Mutating a minibinder against a Leptospira PAS domain protein

The target was the PAS domain S-box protein from Leptospira ellinghausenii.

Target sequence: MLDASIKMALKLFRANQKLKESEEKFMKAFHFTPTPMAIHDFSNRNVFVDCNKAFESIIGYSKDEIIGKTALELGLYVNLEERNEFLNILKEQGFVRNFRNTLKTKAGKELIRYLSLSQMTISNKEHIFSVQTESPIEFFDK

Starting binder sequence: SREEARRRIREIESDPQLRRIARLGYDLIERDASPEEIARTANRELFPDEIPVFFVFVFLLLSL

Structure prediction before any mutation:
């Protein structure tokens, strides 16, 4: 059971006028983290709206090439059946955990990665947070 | 959604690892930590497989 201070902080957090400021700080920290991550606009064909440096490094596209495009437009998914499968899981339950699929980099290299997706509200807009890892995230497998 | 958020809160309350991750996130918020401090702290305090969970979890909590 969480202690009372954490529960109280959760309840007060929703009413705090500094919610946007905290979101901005955590979004900036997202850019310093070494795990490949990206953010998509759920309501606009899942176009990329942000990504961190680790994500740019793994797929070989710069942020300027990525933002405003879909993963499909960048050719990131080799197997469209896999893509349809994880999109259906996301649609049904709002998240995907450790979905093994094949990515294709700008240079044409194919990588096997584990995809995790979460639908969430950021600044009052619906987004999809994506993570690409070399192995399953053990936390999710519990 | 509001229902999904409430389910996520119940998951935090029932899982010691989620409680630890949530506590780290709230401590950073309460200290008004900079983006650099947030990332450095997460990278120091969490195992590599916990870092993505940390960001997803904190962003989900912030969206409540």
């Amino acid at each position: 059971m969480l202690d009372a201070s954490i529960k109280m902080a959760l309840k007060l957090f929703r009413a705090n006028q500094k919610l946007k400021e905290s979101e901005e700080k955590f979004m900036k920290a997202f850019h310093f983290t070494p795990t490949p991550m990206a953010i998509h606009d759920f309501s606009n064909r899942n176009v990329f709206v942000d990504c961190n440096k680790a994500f740019e490094s793994i797929i070989g596209y710069s942020k300027d090439e990525i933002i405003g495009k879909t993963a499909l437009e960048l050719g990131l998914y080799v197997n469209l059946e896999e893509r349809n499968e994880f999109l259906n899981i996301l649609k049904e339950q709002g998240f995907v955990r450790n979905f093994r699929n094949t990515l294709k980099t700008k240079a044409g290299k194919e990588l096997i990665r584990y995809l995790s997706l979460s639908q969430m509200t950021i600044s009052n807009k619906e987004h999809i947070f994506s993570v690409q890892t070399e192995s399953p995230i053990e936390f999710f497998d519990k | 959604s509001r229902e999904e958020a409430r389910r996520r809160i119940r998951e935090i309350e029932s899982d010691p690892q989620l409680r630890r991750i949530a506590r780290l996130g709230y401590d950073l918020i309460e200290r008004d930590a900079s983006p650099e401090e947030i990332a450095r702290t997460a990278n120091r305090e969490l195992f590599p497989d916990e870092i993505p969970v940390f960001f997803v979890f904190v962003f989900l909590l912030l969206s409540l």

All structures were computed, and all outcomes came from comparing predicted interfaces rather than from measurement.

The first step changed the binder's Arg10 to Ala, Glu11 to Ile and Gln17 to Arg, and was predicted to be very damaging. Arg10 and Glu11, in helix 1, had made no lasting contact with the target, while Gln17, in helix 2, had rested against target Phe139 and hydrogen-bonded to target Lys142. The variant could not be placed reliably on the target, so there were no new contacts to interpret. The starting design was kept.

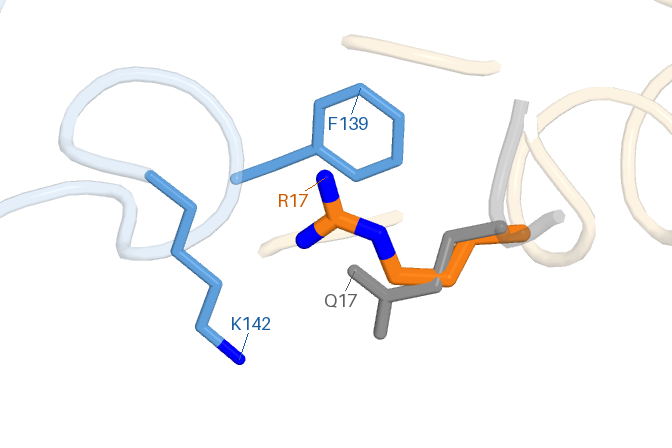
Gln17 to Arg beside target Phe139 and Lys142, with the old side chain in gray, the new one in orange and target residues in blue. These views use one predicted model apiece and draw its polar contacts as dashes; the text goes by what most predictions agree on, which may be fewer bonds.

The second step paired Glu11 to Ile with Pro52 to Phe. Together they were expected to hurt greatly. Pro52, in binder helix 4, had sat against target Thr35, Val131 and Ile137. Phenylalanine offers more nonpolar surface than proline and frees the backbone, but without a dependable model of the complex, neither mutation could be singled out.

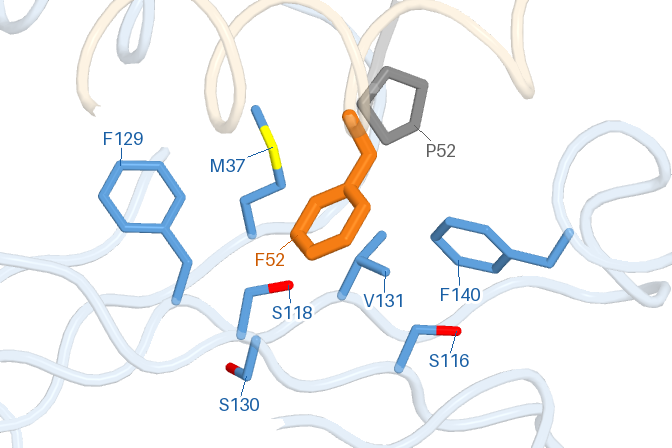
Pro52 to Phe among target residues including Met37, Phe129, Val131 and Phe140.

Next came Gln17 to Arg, Tyr26 to Ile and Ser63 to Ala, a set predicted to be highly damaging. Arg17 stayed against target Phe139 but lacked the hydrogen bond to target Lys142. In helix 2, Ile26 gave up the tyrosine's contacts with target Ala9 and Phe13, and in helix 4, Ala63 only grazed target Thr121, where the serine had packed. Each site lost something, and any of them may have contributed.

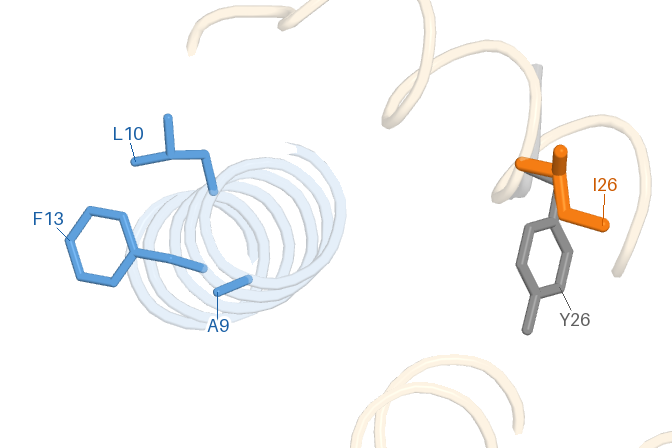
Tyr26 to Ile with target Ala9, Leu10 and Phe13.

Combining Gln17 to Arg with Phe47 to Asp was expected to hurt badly, and gave no trustworthy binding arrangement. Phe47 lay in a binder loop without a stable target contact. Exchanging its ring for a charge might have disturbed the binder's own fold, although the contacts did not explain the result.

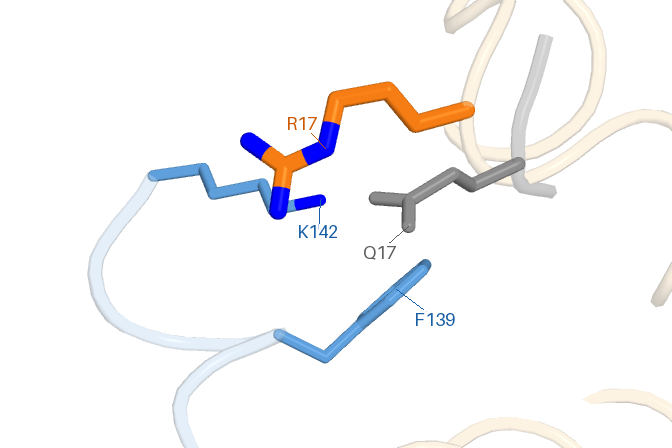
Gln17 to Arg, overlaid on the earlier design's pose, with target Phe139 and Lys142.

The fifth step introduced Leu18 to Glu, Ala33 to Ile and Leu60 to Val, and was predicted to be severely damaging. Leu18, in helix 2, had leaned on target Phe139. Ala33, in a loop, had only brushed target Lys25, and Leu60, in helix 4, had done the same with target Met120. A carboxylate is a poor partner for an aromatic face, which suggested one possible cause, but the variant's position on the target was unresolved.

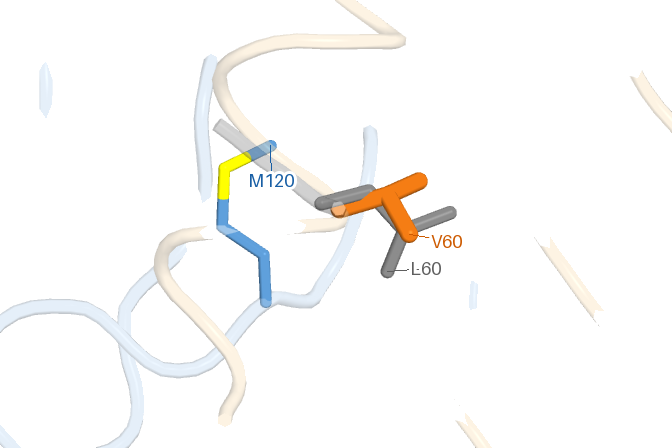
Leu60 to Val, superimposed on the earlier design's pose, with target Met120.

Glu11 to Ile was then tried with Arg40 to Glu, and the pair was expected to hurt a great deal. Neither Glu11 nor Arg40, in helix 3, had engaged the target consistently, and no reliable complex emerged, so the contacts offered no explanation. Ile11 had appeared in several poor variants, but always alongside other mutations. The starting design remained the best design so far.

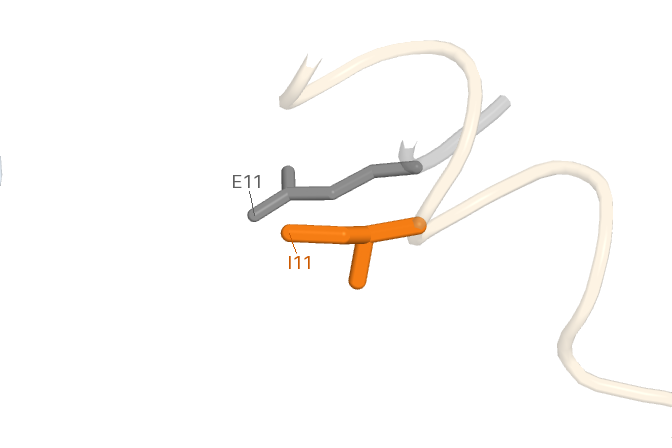
Glu11 to Ile, with no target residue near enough to be drawn.

The seventh step brought together Gln17 to Arg, Leu18 to Gly and Pro52 to Phe. It was predicted to be strongly advantageous, and all three mutations were carried forward. Where proline had covered a small patch, Phe52 reached across the target's strands at Met37, Ser116, Leu117, Phe129, Ser130 and Val131, and also met target Ile137 and Phe140. A large ring plausibly suited this broad, mostly nonpolar surface. Arg17 kept the contact with target Phe139 and formed a salt bridge to target Glu138, while Gly18 hardly reached Phe139.

Contacts shifted elsewhere too. Binder Arg8, formerly near the like charge of target Arg97, now hydrogen-bonded to target Ser118 and the backbone of target Gln119, and binder Glu11 formed a salt bridge with that arginine. Binder Ile21 left target Phe139, and binder Asp32 lost its backbone hydrogen bond to target Lys25. Arg17 and Phe52 had both appeared in rejected variants, which showed that a poor combination does not rule out each of its members.

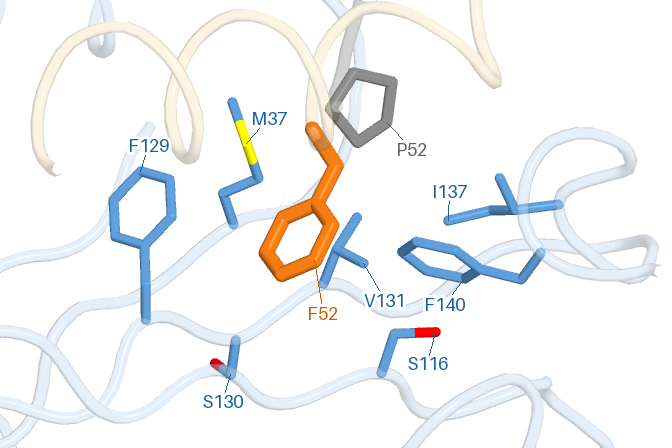
Pro52 to Phe with target Met37, Ser116, Phe129, Ser130, Val131, Ile137 and Phe140.

On this new background, Ala42 to Val and Val53 to Thr were expected to help. Val42, in helix 3, made a glancing contact with target Thr33, where alanine had made no steady one. Thr53, in helix 4, retained the valine's contact with target Phe139 but not that with target Phe140. Binder Leu28 also settled against target Phe26, while binder Asp49 lost a hydrogen bond to the backbone of target Glu138. The added nonpolar packing may have outweighed the losses. With both mutations, this became the best design so far.

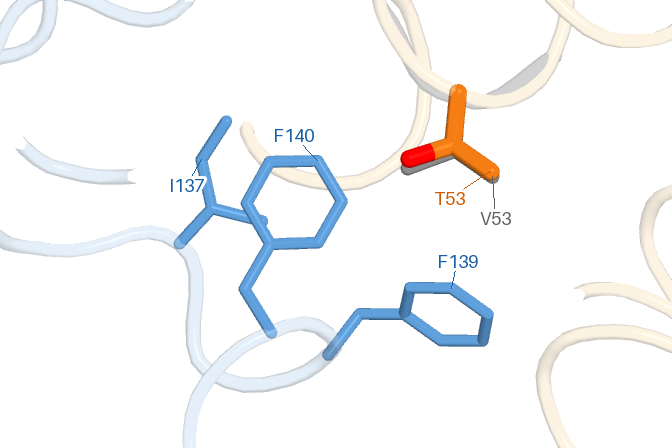
Val53 to Thr near target Ile137, Phe139 and Phe140.

The ninth step, Arg8 to Tyr with Asp32 to Glu, was predicted to be tolerated, with essentially no change. Tyr8 preserved the hydrogen bond to target Ser118 and traded the one to the target's Gln119 backbone for packing against target Arg97. In the binder loop, Glu32 moved the salt bridge from target Lys25 to target Lys18 and made a backbone hydrogen bond to Lys25. These exchanges apparently balanced out, and neither mutation was adopted.

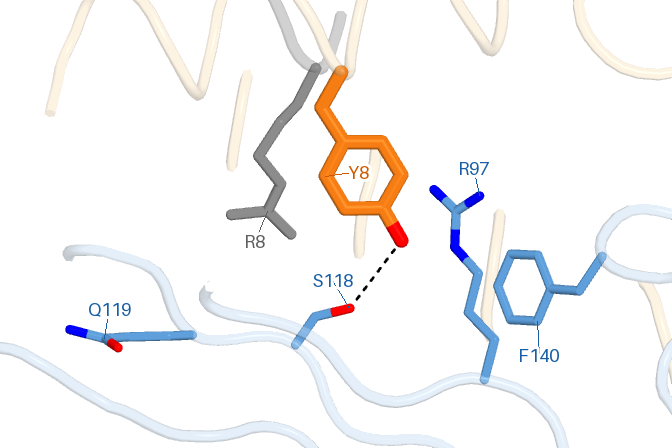
Arg8 to Tyr with target Arg97, Ser118, Gln119 and Phe140.

Asp15 to Gly, Ala39 to Asp and Ser63 to Thr followed, and were expected to hurt severely. Gly15, in a loop, lost the aspartate's packing against target Phe139. In helix 3, Ala39 had fitted against target Ala29 and Phe32, whereas Asp39 scarcely touched them, perhaps because burying a charge there was costly. Thr63 packed against target Thr121 and Ile122 and hydrogen-bonded to the former's backbone, but binder Phe59 lost target Met120 and Ile122. The local gain did not rescue the set.

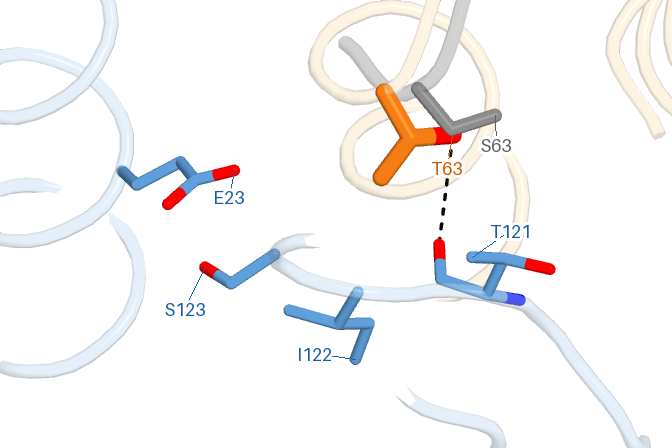
Ser63 to Thr with target Glu23, Thr121, Ile122 and Ser123.

The eleventh step changed Leu28 to Lys, Ile38 to Asp and Pro48 to Leu, and was predicted to be very damaging. Leu28 and Ile38, from helices 2 and 3, had both covered target Phe26, and Ile38 had also met target Lys25 and Ala29. The backbone of Pro48, in helix 4, had hydrogen-bonded to target Thr35. No convincing complex was obtained, but placing charges on a nonpolar patch was a plausible cause.

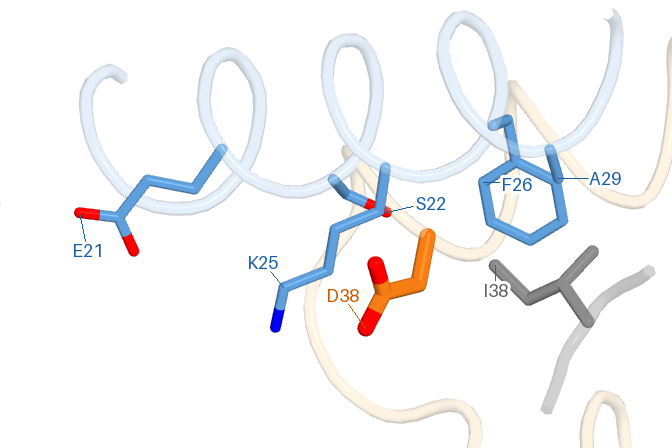
Ile38 to Asp, overlaid on the earlier design's pose, with target residues including Lys25, Phe26 and Ala29.

A variant carrying Arg17 to Trp, Leu60 to Ile and Leu62 to Ile was expected to hurt greatly. Trp17 held neither the salt bridge to target Glu138 nor the contact with target Phe139. Position 60 stayed out of steady contact, while Ile62, in helix 4, added target Leu19 and Phe26 to the leucine's partners, target Ser22 and Glu23. However, binder Leu28 and Phe55 both came away from target Phe26. That rearrangement, the missing arginine or both could have been responsible.

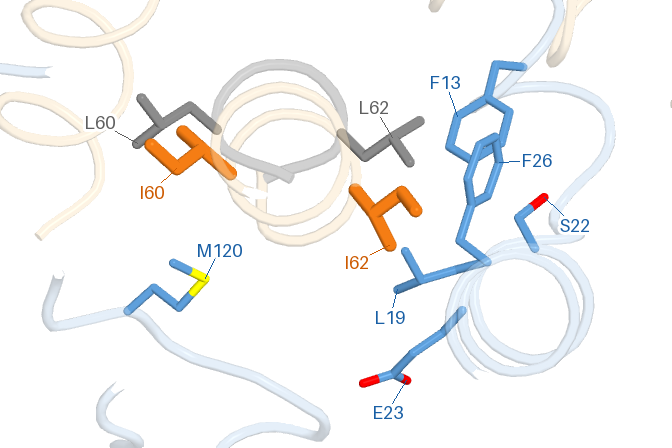
Leu62 to Ile and Leu60 to Ile with target residues including Leu19, Ser22, Glu23, Phe26 and Met120.

In the thirteenth step, Arg17 to His and Ile29 to Phe were predicted to be highly damaging. Histidine, shorter than arginine and usually neutral, still lay against target Phe139 but made no salt bridge to target Glu138. Phe29, in helix 2, met target Ser22 instead of target Phe26, which binder Leu28 also left. Hydrogen bonds from binder Asn43 and Pro48 disappeared as well. Again the salt bridge and the packing around target Phe26 suffered together, so their effects could not be separated.

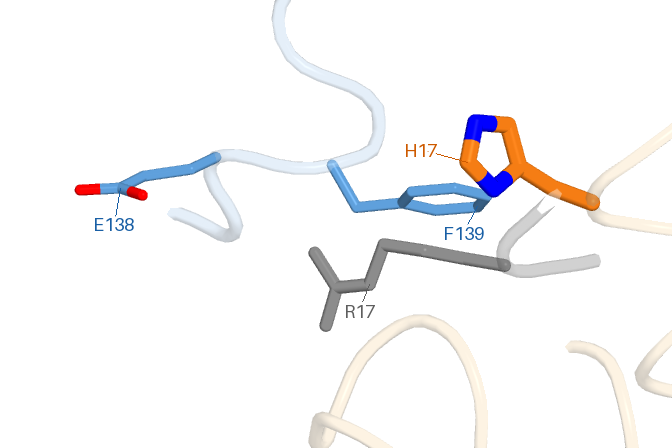
Arg17 to His beside target Glu138 and Phe139.

Glu4 to Gln, Asn43 to Leu and Val56 to Met were together expected to hurt badly, and left the binder's placement uncertain. Glu4, in helix 1, had only skimmed target Gln93. Asn43, in helix 3, had hydrogen-bonded to the backbone of target Phe32, which a leucine side chain cannot do. Val56, in helix 4, had nestled against target Ser118 and Met120, where the longer methionine may have lacked room.

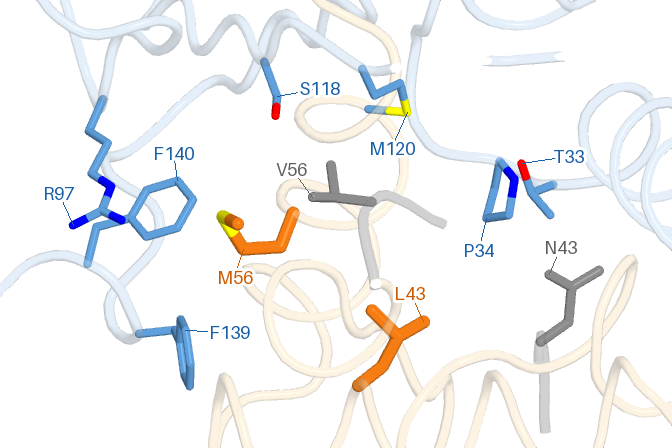
Val56 to Met and Asn43 to Leu, superimposed on the earlier design's pose, with target residues including Thr33, Pro34, Ser118 and Met120.

The fifteenth step combined Ala39 to Gly with Phe52 to Leu and was predicted to be damaging, though less so than the other rejected sets that had hurt. Gly39 kept only faint contact with target Ala29 and Phe32, and glycine also tends to destabilize helices. Of the wide target surface under Phe52, Leu52 retained just Val131. The salt bridge from binder Arg17 to target Glu138 was also lost, and gains elsewhere did not compensate. Both smaller side chains probably underfilled their sites.

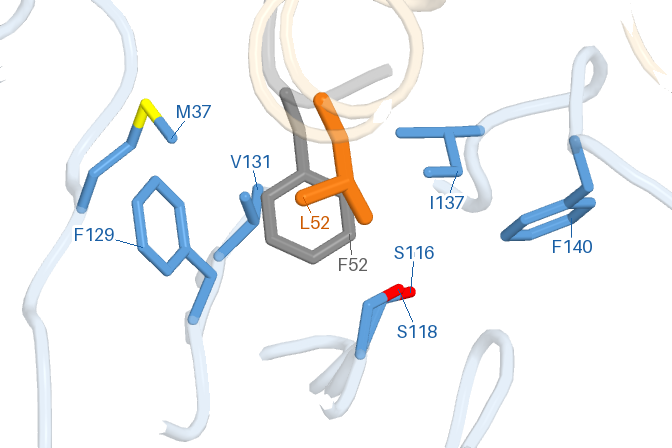
Phe52 to Leu among target residues including Met37, Phe129, Val131 and Phe140.

Changing Tyr26 to Val, Val58 to Phe and Leu62 to Gln was expected to hurt a great deal. Tyr26 no longer had a persistent target contact in the best design so far. In helix 4, Val58 had touched target Phe26, and Leu62 had lain along target Ser22 and Glu23. Crowding at position 58 or added polarity at position 62 might have mattered, but the modelled complex was too uncertain to tell.

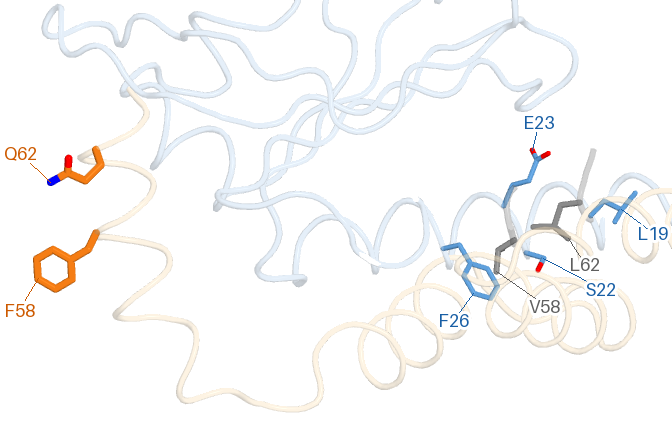
Leu62 to Gln and Val58 to Phe, overlaid on the earlier design's pose, with target Leu19, Ser22, Glu23 and Phe26.

The seventeenth step introduced Ala33 to Lys, Pro35 to Ala and Phe52 to Val, and was predicted to be severely damaging. Ala33 had been just within reach of target Lys25, so a lysine there risked repulsion. Pro35, in helix 3, had rested on target Lys25 and Lys28, and valine was probably too small to replace the ring of Phe52. These remained inferences, since the variant found no reliable position on the target.

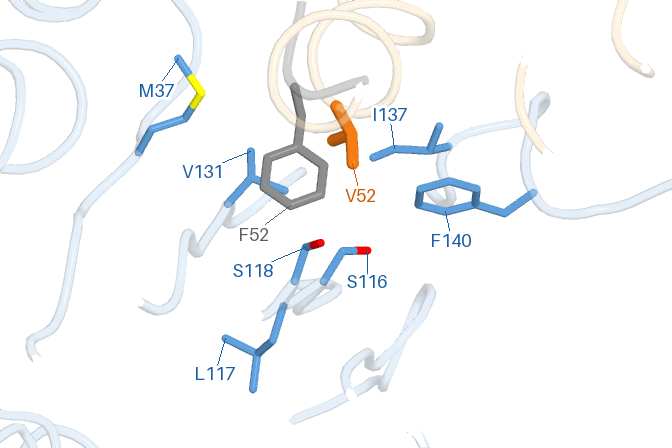
Phe52 to Val, superimposed on the earlier design's pose, with target residues including Met37, Val131, Ile137 and Phe140.

The best design overall came from the eighth step. It carried Gln17 to Arg, Leu18 to Gly, Ala42 to Val, Pro52 to Phe and Val53 to Thr, which together were predicted to be strongly advantageous over the start, with a confidently modelled interface.

Final binder sequence: SREEARRRIREIESDPRGRRIARLGYDLIERDASPEEIARTVNRELFPDEIFTFFVFVFLLLSL

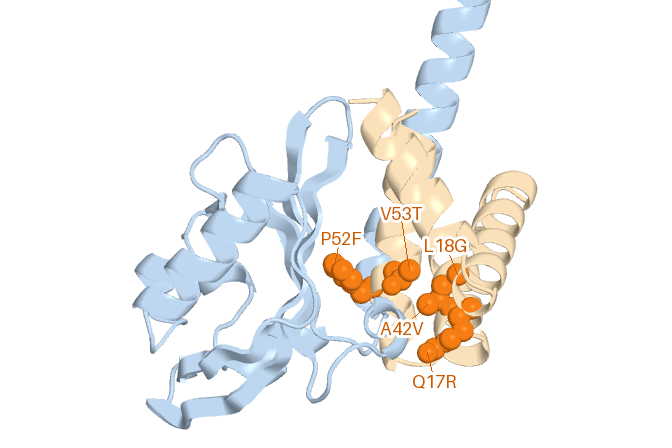
The whole final complex, with the target in pale blue, the binder in pale orange and the side chains that differ from the start as orange spheres.

Against this target, the predictions favored a largely nonpolar face on binder helix 4. Its main features were an aromatic ring at position 52, spread over the target's strands, and Phe55 and Phe59, which spanned target Phe26 and Phe129. Aliphatic side chains at binder positions 28, 29, 38 and 58 surrounded target Phe26, and alanine at position 39 fitted against target Ala29 and Phe32. Around this core, the favored design paired binder Arg17, Glu11 and Asp32 with target Glu138, Arg97 and Lys25, respectively, and had hydrogen-bonding side chains at binder positions 8 and 43. Tyrosine at 8 and glutamate at 32 were tolerated together.

The predictions disfavored variants that put charges at binder positions 28, 38 or 39, shrank Phe52, enlarged positions 29, 56 or 58, or replaced Glu11, Arg17 or Asn43. Because every step changed several residues, these preferences rested on combinations. Taken together, they favored a closely fitted nonpolar core with complementary charges at its edge.